# Tuning a minibinder against a glycine betaine transporter subunit

The target is the periplasmic subunit of an ABC-type glycine betaine transporter from Sphingobacteriaceae.

Target sequence: MGVCCCIFLSCGKHVNKRISLGVVSGWAEGEAMTLVAQEALNRAGYHVVLQKAAPNLLFASMDNGDTDAYMDVWLPKTHGDKVARFSKIHSTGIIYEGALLGLVVPDYVTINSIDELNKHKNQFGGRMIGIERGSGIAAATDRVLTEYNLDYVQLNSSTVAMISELQKAVREKRWIIVTGWKPHWMFARFDLKFLKDPKQVYGEAERIEAYVREGLDKEFPEVYGFFQQISFDDETMSDLLAKMEESKNQKETAKQWVDEHQDLVNTWFRKQKK

Starting binder: SLIEILKSRGFTTDDIKEILEEILENPSQESAFQVFKKLVNKSSGSDWTYEQIREKMRELLAELRQ

In silico complex, binder last:
């Protein structure tokens, strides 16, 4: 019976430390951050499981107490109204600042604002290279064409095709406009900038925040503190996303990334003031 | 009813249609279905089975598409 006590302590500790994280398939920044969080928390002795679902279902699951955290909430506009519908979830803090949607050009393009585009129509060929027609950024870009009265067309295609055209243009030093967003690995691979959007048709820069269920702070104070402290600056996020894009095994890539960034990861486990 | 349960949890009709389509029309969405089933049973106090929930989802999606 003594062996059962050792087994109980090991099994009970591991089972009692189960943490569920929500993740939306196809949202690259959310997937990458969640895999890093999973690896970091697993190393801290938790058993982290992922729950893949649509964002509204994940918000409701957290409100219900069945999902512990979700870390890809874009505020104030993109997800603000959705999270406001739920009373038993709350933000633990900002993970990433400066999330943007917009028109993106290589750094060597000498203009800096959407207001300048009509004057330079010939240099761009009157075209913007978009992504899938059904995407939110494609719809936002159609509004930009209208609101700025641009003599341009958005060429909808795929994200892969857009990246291919961007790569070709950069190699040839040609002027090109693509639809783009931050955080995204393209900013690690190419020297790019957003054009300013003075009419804010794409909206203001947003924050990405972590949300947690009611009671997480009392039940798992270390995990709660972790979600208060996890954060990525532009360089760190761009590096992570570039490595995940190239990855054949994203869980292994997350492990290697945590190994390479142990000092940063350790800052996410510091004791927090009340 | 299923729609009343979901609306009480903050879903719009459009949200509901999107969720039902994601789960019912994509065989790789088992994780999403399990999250959904648990939410519905807990919110309603029911212990509906896998097949009962899927049947209710099919019926509701058909209604929303009329």
């Amino acid at each position: 019976m003594g062996v059962c006590c050792c087994i109980f302590l090991s099994c009970g500790k591991h089972v009692n430390k189960r943490i569920s994280l929500g993740v939306v398939s196809g949202w690259a920044e959310g997937e990458a951050m969640t895999l890093v969080a999973q690896e970091a928390l697993n190393r801290a002795g938790y058993h982290v499981v992922l729950q893949k679902a649509a964002p509204n279902l994940l918000f409701a699951s957290m409100d219900n107490g069945d999902t512990d955290a979700y870390m890809d909430v874009w505020l104030p506009k993109t997800h603000g109204d959705k999270v406001a519908r739920f009373s038993k979830i709350h933000s633990t803090g900002i993970i990433y600042e400066g999330a943007l949607l917009g028109l993106v050009v290589p750094d060597y393009v000498t203009i800096n604002s959407i207001d300048e585009l009509n004057k330079h129509k010939n240099q761009f060929g009157g075209r913007m290279i978009g992504i899938e027609r059904g995407s939110g950024i494609a719809a936002a870009t159609d509004r930009v064409l209208t609101e700025y009265n641009l003599d341009y067309v958005q060429l909808n295609s795929s994200t892969v095709a857009m990246i291919s055209e961007l790569q070709k243009a950069v190699r040839e030093k040609r002027w090109i406009i693509v639809t783009g967003w931050k955080p995204h690995w393209m900013f690690a691979r190419f020297d790019l900038k957003f054009l300013k959007d003075p009419k804010q048709v794409y909206g203001e820069a947003e924050r990405i925040e972590a949300y947690v269920r009611e009671g997480l702070d009392k039940e798992f104070p270390e995990v709660y503190g972790f979600f208060q402290q996890i954060s990525f600056d532009d360089e760190t996020m761009s590096d992570l996303l570039a490595k995940m894009e190239e990855s054949k095994n994203q869980k292994e890539t997350a492990k290697q990334w945590v190994d390479e960034h142990q000092d940063l990861v350790n800052t996410w486990f510091r004791k927090q003031k009340k | 009813s299923l729609i009343e349960i979901l609306k009480s949890r903050g879903f719009t009709t459009d949200d509901i249609k999107e969720i039902l389509e994601e789960i019912l029309e994509n065989p790789s969405q088992e994780s999403a279905f399990q999250v959904f089933k648990k939410l519905v049973n807990k919110s309603s106090g029911s212990d509906w089975t896998y097949e009962q929930i899927r049947e209710k989802m099919r019926e509701l999606l058909a209604e929303l598409r009329q």

All structures and outcomes here are predictions from a structural model, plausible but untested by experiment.

## The loop after helix 1 and its surroundings

The first variant changes binder glycine 10 to asparagine, glutamate 22 to isoleucine and serine 28 to aspartate. Gly10, in the loop after helix 1, grazes target Arg85, and Glu22 on helix 2 rests against target Ala54. Ser28, in the next loop, makes no lasting contact.

The calculation favors the combination, which becomes the parent sequence. Asn10 hydrogen bonds to the backbone of target Arg85, while Ile22 only brushes Ala54 and Asp28 stays free. The new bond may explain the gain, but no mutation is tested alone.

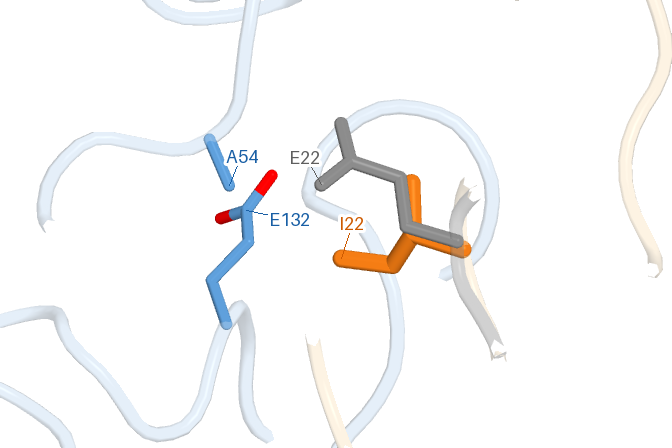
Glutamate 22 to isoleucine near target Ala54 and Glu132, with the old binder overlaid on the new pose, the old side chain gray, the new one orange and target residues blue. The close-ups each come from a single predicted structure, whose polar contacts are dashed; the text follows the consensus of the predictions, so the two can differ.

Next, phenylalanine 11 and aspartate 15 both change to asparagine. The loop residue Phe11 lies against target Asn56, Leu57 and Ala60, while Asp15 on helix 2 hydrogen bonds to Asn56 and forms a salt bridge with target Arg85.

This variant ranks far worse, and the model cannot place the binder reliably. Losing a hydrophobic anchor and a charge pair together is a plausible cause.

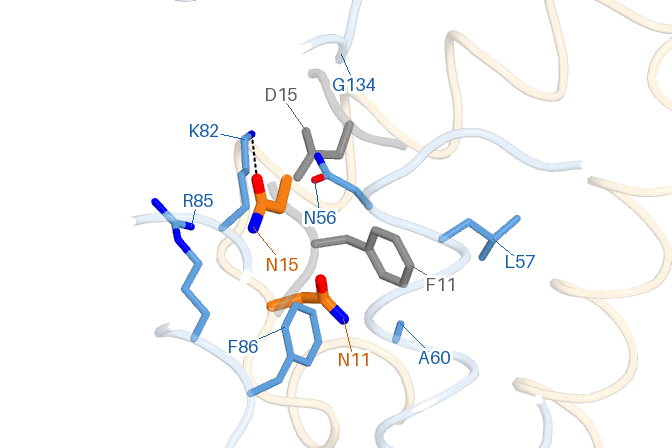
Phenylalanine 11 and aspartate 15 to asparagine, with target Asn56, Leu57, Ala60 and Arg85.

Changing only phenylalanine 11 to histidine puts a smaller, more polar ring where Phe11 covers target Asn56, Leu57 and Ala60.

Predicted affinity is much lower. His11 still meets Asn56 but loses Leu57 and Ala60, suggesting that this face of the target helix needs a nonpolar partner and that aromaticity is not enough.

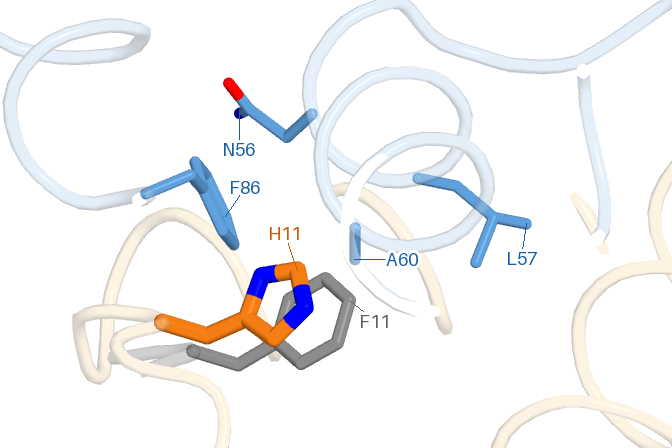
Phenylalanine 11 to histidine, with target Asn56, Leu57, Ala60 and Phe86.

## Helices 2, 3 and 4

Another variant combines aspartate 15 to glutamate, serine 31 to phenylalanine and leucine 39 to glutamate. Asp15 engages target Asn56 and Arg85. On binder helix 3, Ser31 hydrogen bonds to the backbone of Lys52 in a target strand, and Leu39 lies against target Ala60 and Asn64.

The set is expected to hurt. Glu15 keeps its partners and adds target Lys82, but Phe31 trades the backbone bond for contact with target Gln51 and Ser61, and Glu39 disengages. Binder Val35, Lys38 and Lys42 also lose contacts, so a loosened helix 3 probably outweighs the gains, including those at binder Asn10 and Ile22.

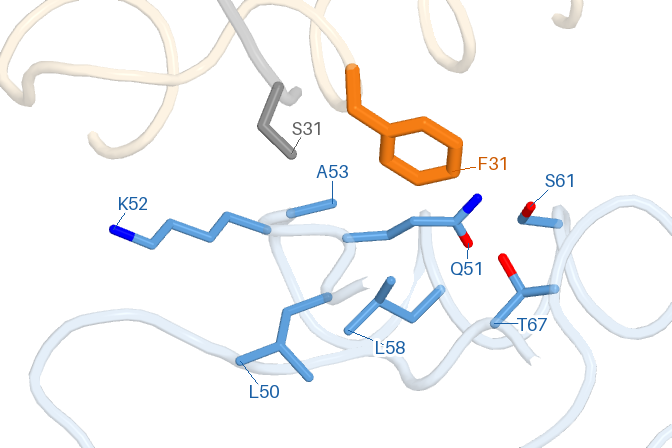
Serine 31 to phenylalanine, with target Gln51, Lys52 and Ser61.

Tyrosine 50 to aspartate alters a position on binder helix 4 that has no stable contact with the target.

The mutation is predicted to improve binding and joins the parent sequence. Asp50 makes no stable contact either, so the interface contacts do not explain the result.

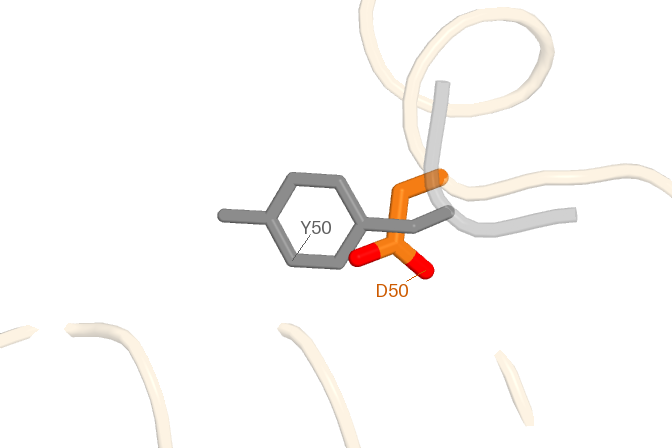
Tyrosine 50 to aspartate, with no target residue near enough to draw.

## Positions 9 to 11 and the face of helix 3

Asparagine 10 to glutamate is paired with lysine 38 to histidine. Asn10 bonds to the backbone of target Arg85, and Lys38 lies against target Asp66, forming a salt bridge.

The calculation disfavors the pair. Glu10 rests on target Phe86 without the backbone bond, and His38 stays against Asp66 with a hydrogen bond in place of the salt bridge. Either exchange could be responsible.

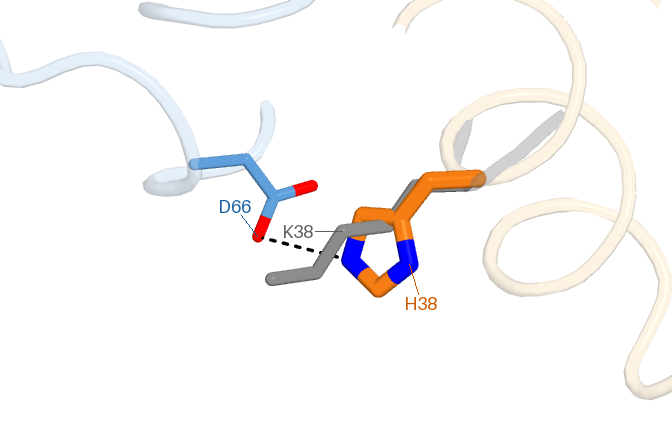
Lysine 38 to histidine, beside target Asp66.

The next variant changes arginine 9 to tyrosine, phenylalanine 11 to tyrosine and valine 35 to alanine. Arg9 on helix 1 pairs with target Asp63, Phe11 covers target Asn56, Leu57 and Ala60, and Val35 touches target Gln51 and Leu57.

It is predicted to impair binding severely, and no dependable arrangement of the complex emerges. An added hydroxyl at 11 and a shortened side chain at 35 could both disturb the nonpolar contact around target Leu57, though their effects cannot be separated from that of Tyr9.

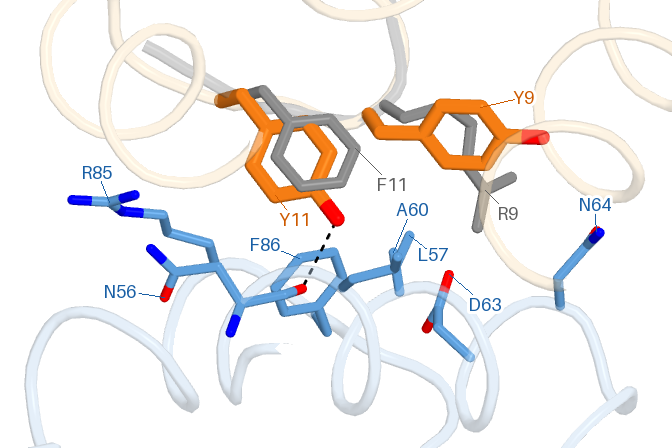
Arginine 9 and phenylalanine 11 to tyrosine, with target Asn56, Leu57, Ala60 and Asp63.

Within the loop, asparagine 10 changes to methionine and phenylalanine 11 to leucine. These replace the residue bonded to the backbone of target Arg85 and the ring over target Asn56, Leu57 and Ala60.

Predicted affinity is higher, and both mutations enter the parent sequence. Met10 lies against target Phe86, Leu11 keeps Asn56 and Ala60 but not Leu57, and binder Asp15 now also nestles against Asn56. A flexible methionine may suit the aromatic surface, while leucine preserves nonpolar character at 11. The credit belongs to the pair.

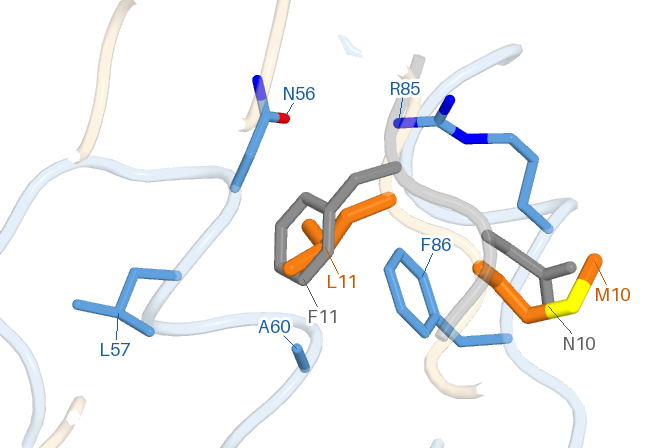
Asparagine 10 to methionine and phenylalanine 11 to leucine, with target Asn56, Leu57, Ala60, Arg85 and Phe86.

Methionine 10 to tryptophan and alanine 32 to valine both add bulk. Met10 touches target Phe86, while Ala32 on helix 3 sits against target Ala53 and shares a main-chain hydrogen bond with target Lys52.

The variant ranks worse. Both new residues keep those contacts, although binder Val35 shifts from target Gln51 to Ala53. Branched valine may fit awkwardly where the backbones meet, or tryptophan may be too large, but the contacts offer no clear explanation.

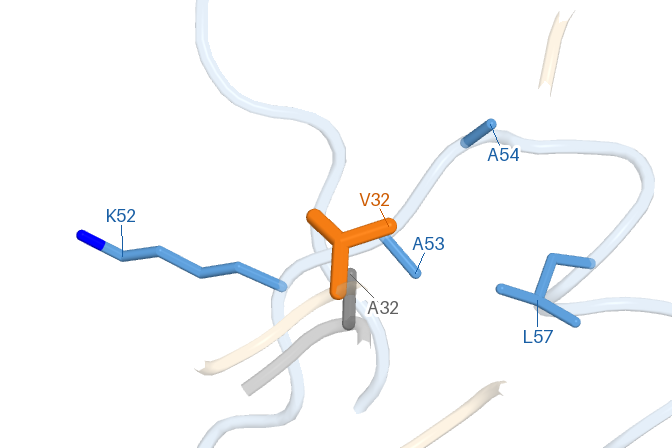
Alanine 32 to valine, with target Lys52, Ala53, Ala54 and Leu57.

Serine 31 to threonine adds a methyl group to the side chain that touches target Lys52 and bonds to its backbone.

The ranking is essentially unchanged, and the parent sequence keeps serine. Thr31 gives up Lys52 for contact with target Gln51, and binder Met10 picks up target Arg85. The new packing may offset the lost hydrogen bond, or that bond may contribute little.

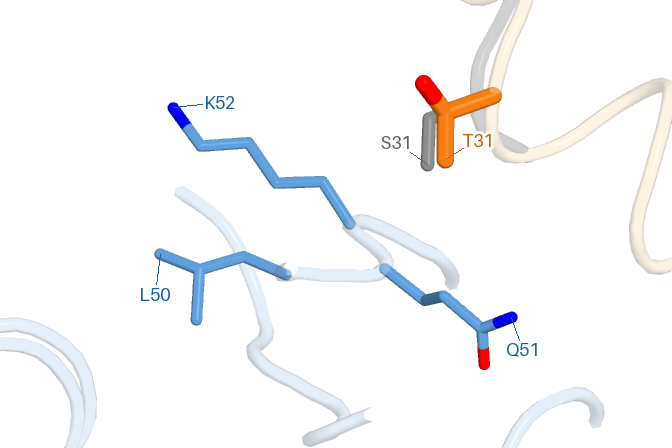
Serine 31 to threonine, beside target Leu50, Gln51 and Lys52.

## The charged rim and neighboring nonpolar positions

Arginine 9 to glutamate, aspartate 15 to glutamate and glutamate 18 to aspartate come together. Arg9 pairs with target Asp63, Asp15 holds target Asn56 and Arg85, and Glu18 on helix 2 just grazes Asn56.

Predicted affinity stays about level, and none is retained. Glu9 now faces the like charge of Asp63, Asp18 is out of contact, and Glu15 adds a salt bridge to target Lys82. The effects may cancel, or each may be small, as is common for charges exposed to water.

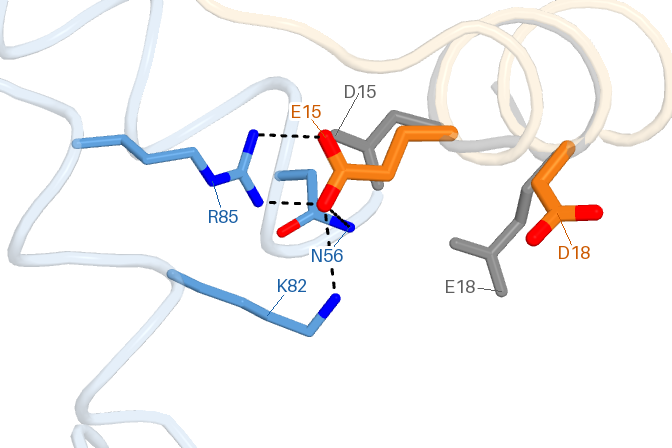
Aspartate 15 to glutamate and glutamate 18 to aspartate, with target Asn56, Lys82 and Arg85.

Arginine 9 to glutamate then appears with methionine 10 to aspartate and valine 35 to arginine. In the parent sequence, Arg9 meets target Asp63, Met10 meets target Phe86, and Val35 meets target Gln51 and Leu57.

This combination is strongly disfavored by the calculation, which leaves the binding geometry uncertain. Since Glu9 is tolerated in the preceding variant, suspicion falls on the charges at 10 and 35, both replacing nonpolar contacts. A bulky arginine would probably be hard to bury beside Leu57.

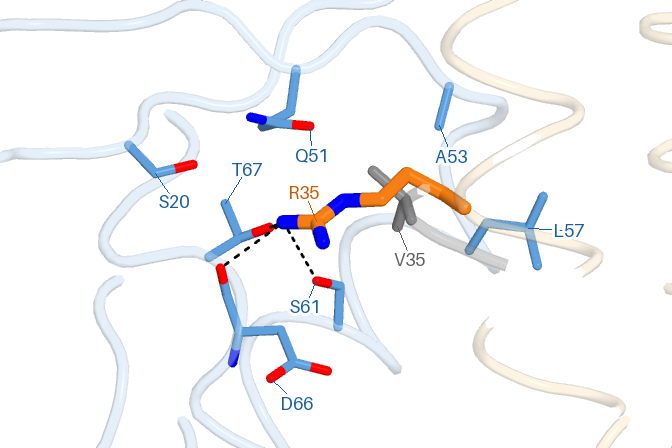
Valine 35 to arginine, with target Gln51, Ala53, Leu57, Ser61 and Asp66.

Arginine 9 to serine accompanies leucine 11 to tyrosine. Arg9 forms the salt bridge to target Asp63, and Leu11 rests on target Asn56 and Ala60.

Together they are expected to hurt considerably. Ser9 loses the bridge and only skims target Phe86. Tyr11 keeps leucine's partners and even bonds to the Asn56 backbone, but binder Asp15 loses its packing against that residue. Because position 9 can tolerate losing its bridge, the large, hydroxyl-bearing tyrosine is the likelier cause. An extra hydrogen bond need not mean a better fit.

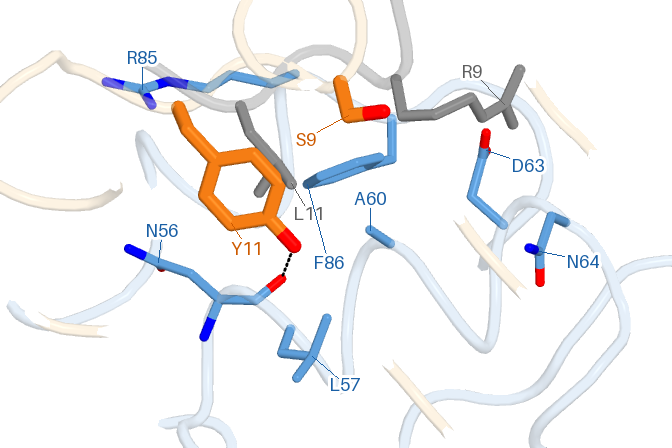
Arginine 9 to serine and leucine 11 to tyrosine, with target Asn56, Ala60, Asp63 and Phe86.

Lysine 38 to asparagine shortens and neutralizes the helix 3 side chain lying against target Asp66.

The calculation shows no clear preference, so lysine stays. Asn38 scarcely reaches Asp66, which suggests that this contact contributes little in the current parent sequence.

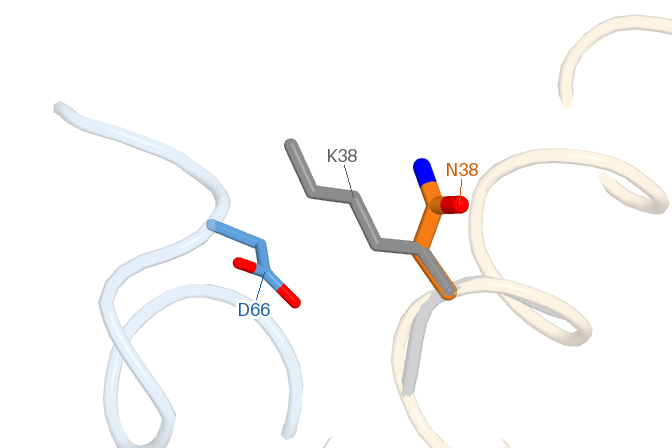
Lysine 38 to asparagine beside target Asp66, with the old binder overlaid on the new pose.

Aspartate 15 to glutamate, now alone, lengthens the acid that hydrogen bonds to target Asn56 and pairs with target Arg85.

It ranks about the same and is not carried forward. Glu15 bridges to target Lys82 as well as Arg85 and still touches Asn56, but loses the hydrogen bond. Either acid seems to suit this basic patch.

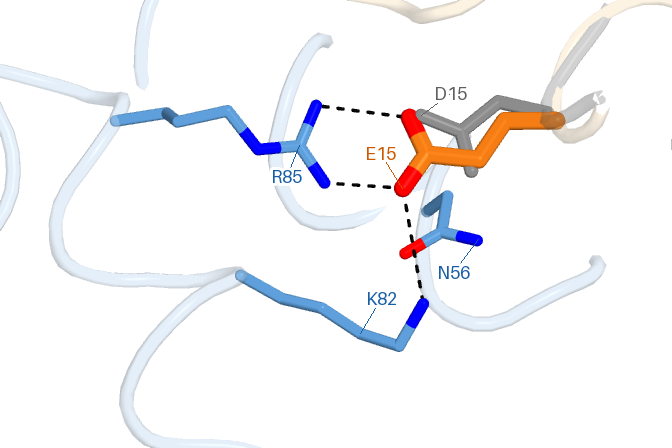
Aspartate 15 to glutamate, with target Asn56, Lys82 and Arg85.

Arginine 9 to glutamine removes the positive charge that pairs with target Asp63.

Predicted binding hardly changes, and the parent sequence keeps arginine. Gln9 makes only glancing contact with target Ala60, Asn64 and Phe86, so the salt bridge appears dispensable.

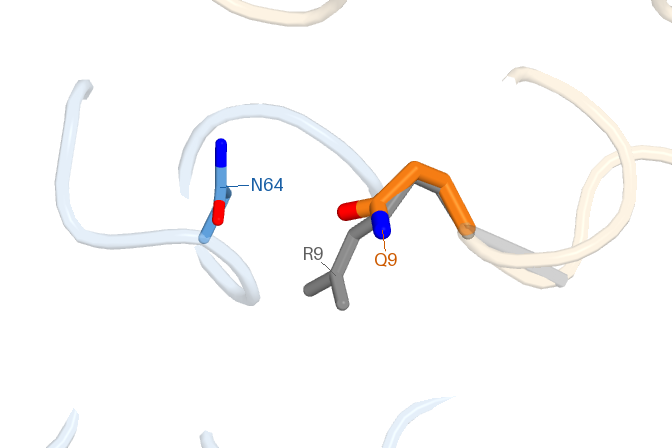
Arginine 9 to glutamine near target Asn64, with the old binder overlaid on the new pose.

## The whole interface

The best design ranks far better than the start. It carries glycine 10 to methionine, phenylalanine 11 to leucine, glutamate 22 to isoleucine, serine 28 to aspartate and tyrosine 50 to aspartate.

Final binder: SLIEILKSRMLTTDDIKEILEIILENPDQESAFQVFKKLVNKSSGSDWTDEQIREKMRELLAELRQ

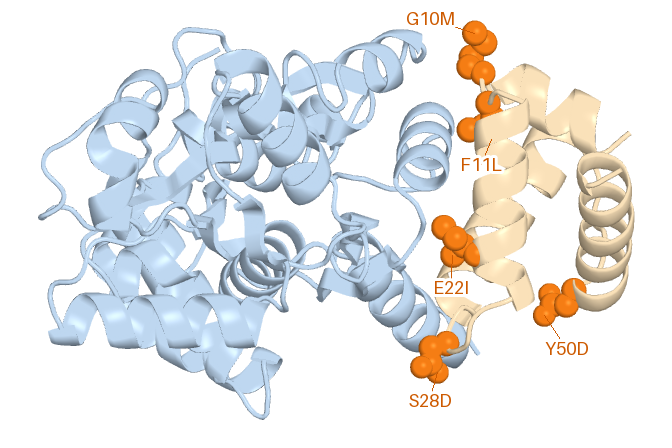
The final complex, with the target pale blue, the binder pale orange and side chains that differ from the start as orange spheres.

The predictions favor a nonpolar surface over the target helix bearing Asn56, Leu57 and Ala60. Binder Leu11, Ile19, Val35, Phe36 and Leu39 supply it, although positions 19 and 36 are never varied. Position 11 suits leucine or phenylalanine, and the preferred loop pairs leucine with Met10 against target Phe86.

Around this center, the favored binder keeps a small alanine at 32 against the backbone of target Lys52, serine or threonine at 31, and an acid at 15 facing target Arg85. Binder Lys42, also unvaried, engages target Asn64 and Asp66. The positive charges at binder positions 9 and 38 each appear optional, and aspartate is preferred to tyrosine at 50 despite making no steady contact.

The clearest substitution to avoid is histidine at binder position 11. On the less direct evidence of combined mutations, the predictions also argue against asparagine or tyrosine there, charges at 10, 35 or 39, and enlarging 10 and 32 together.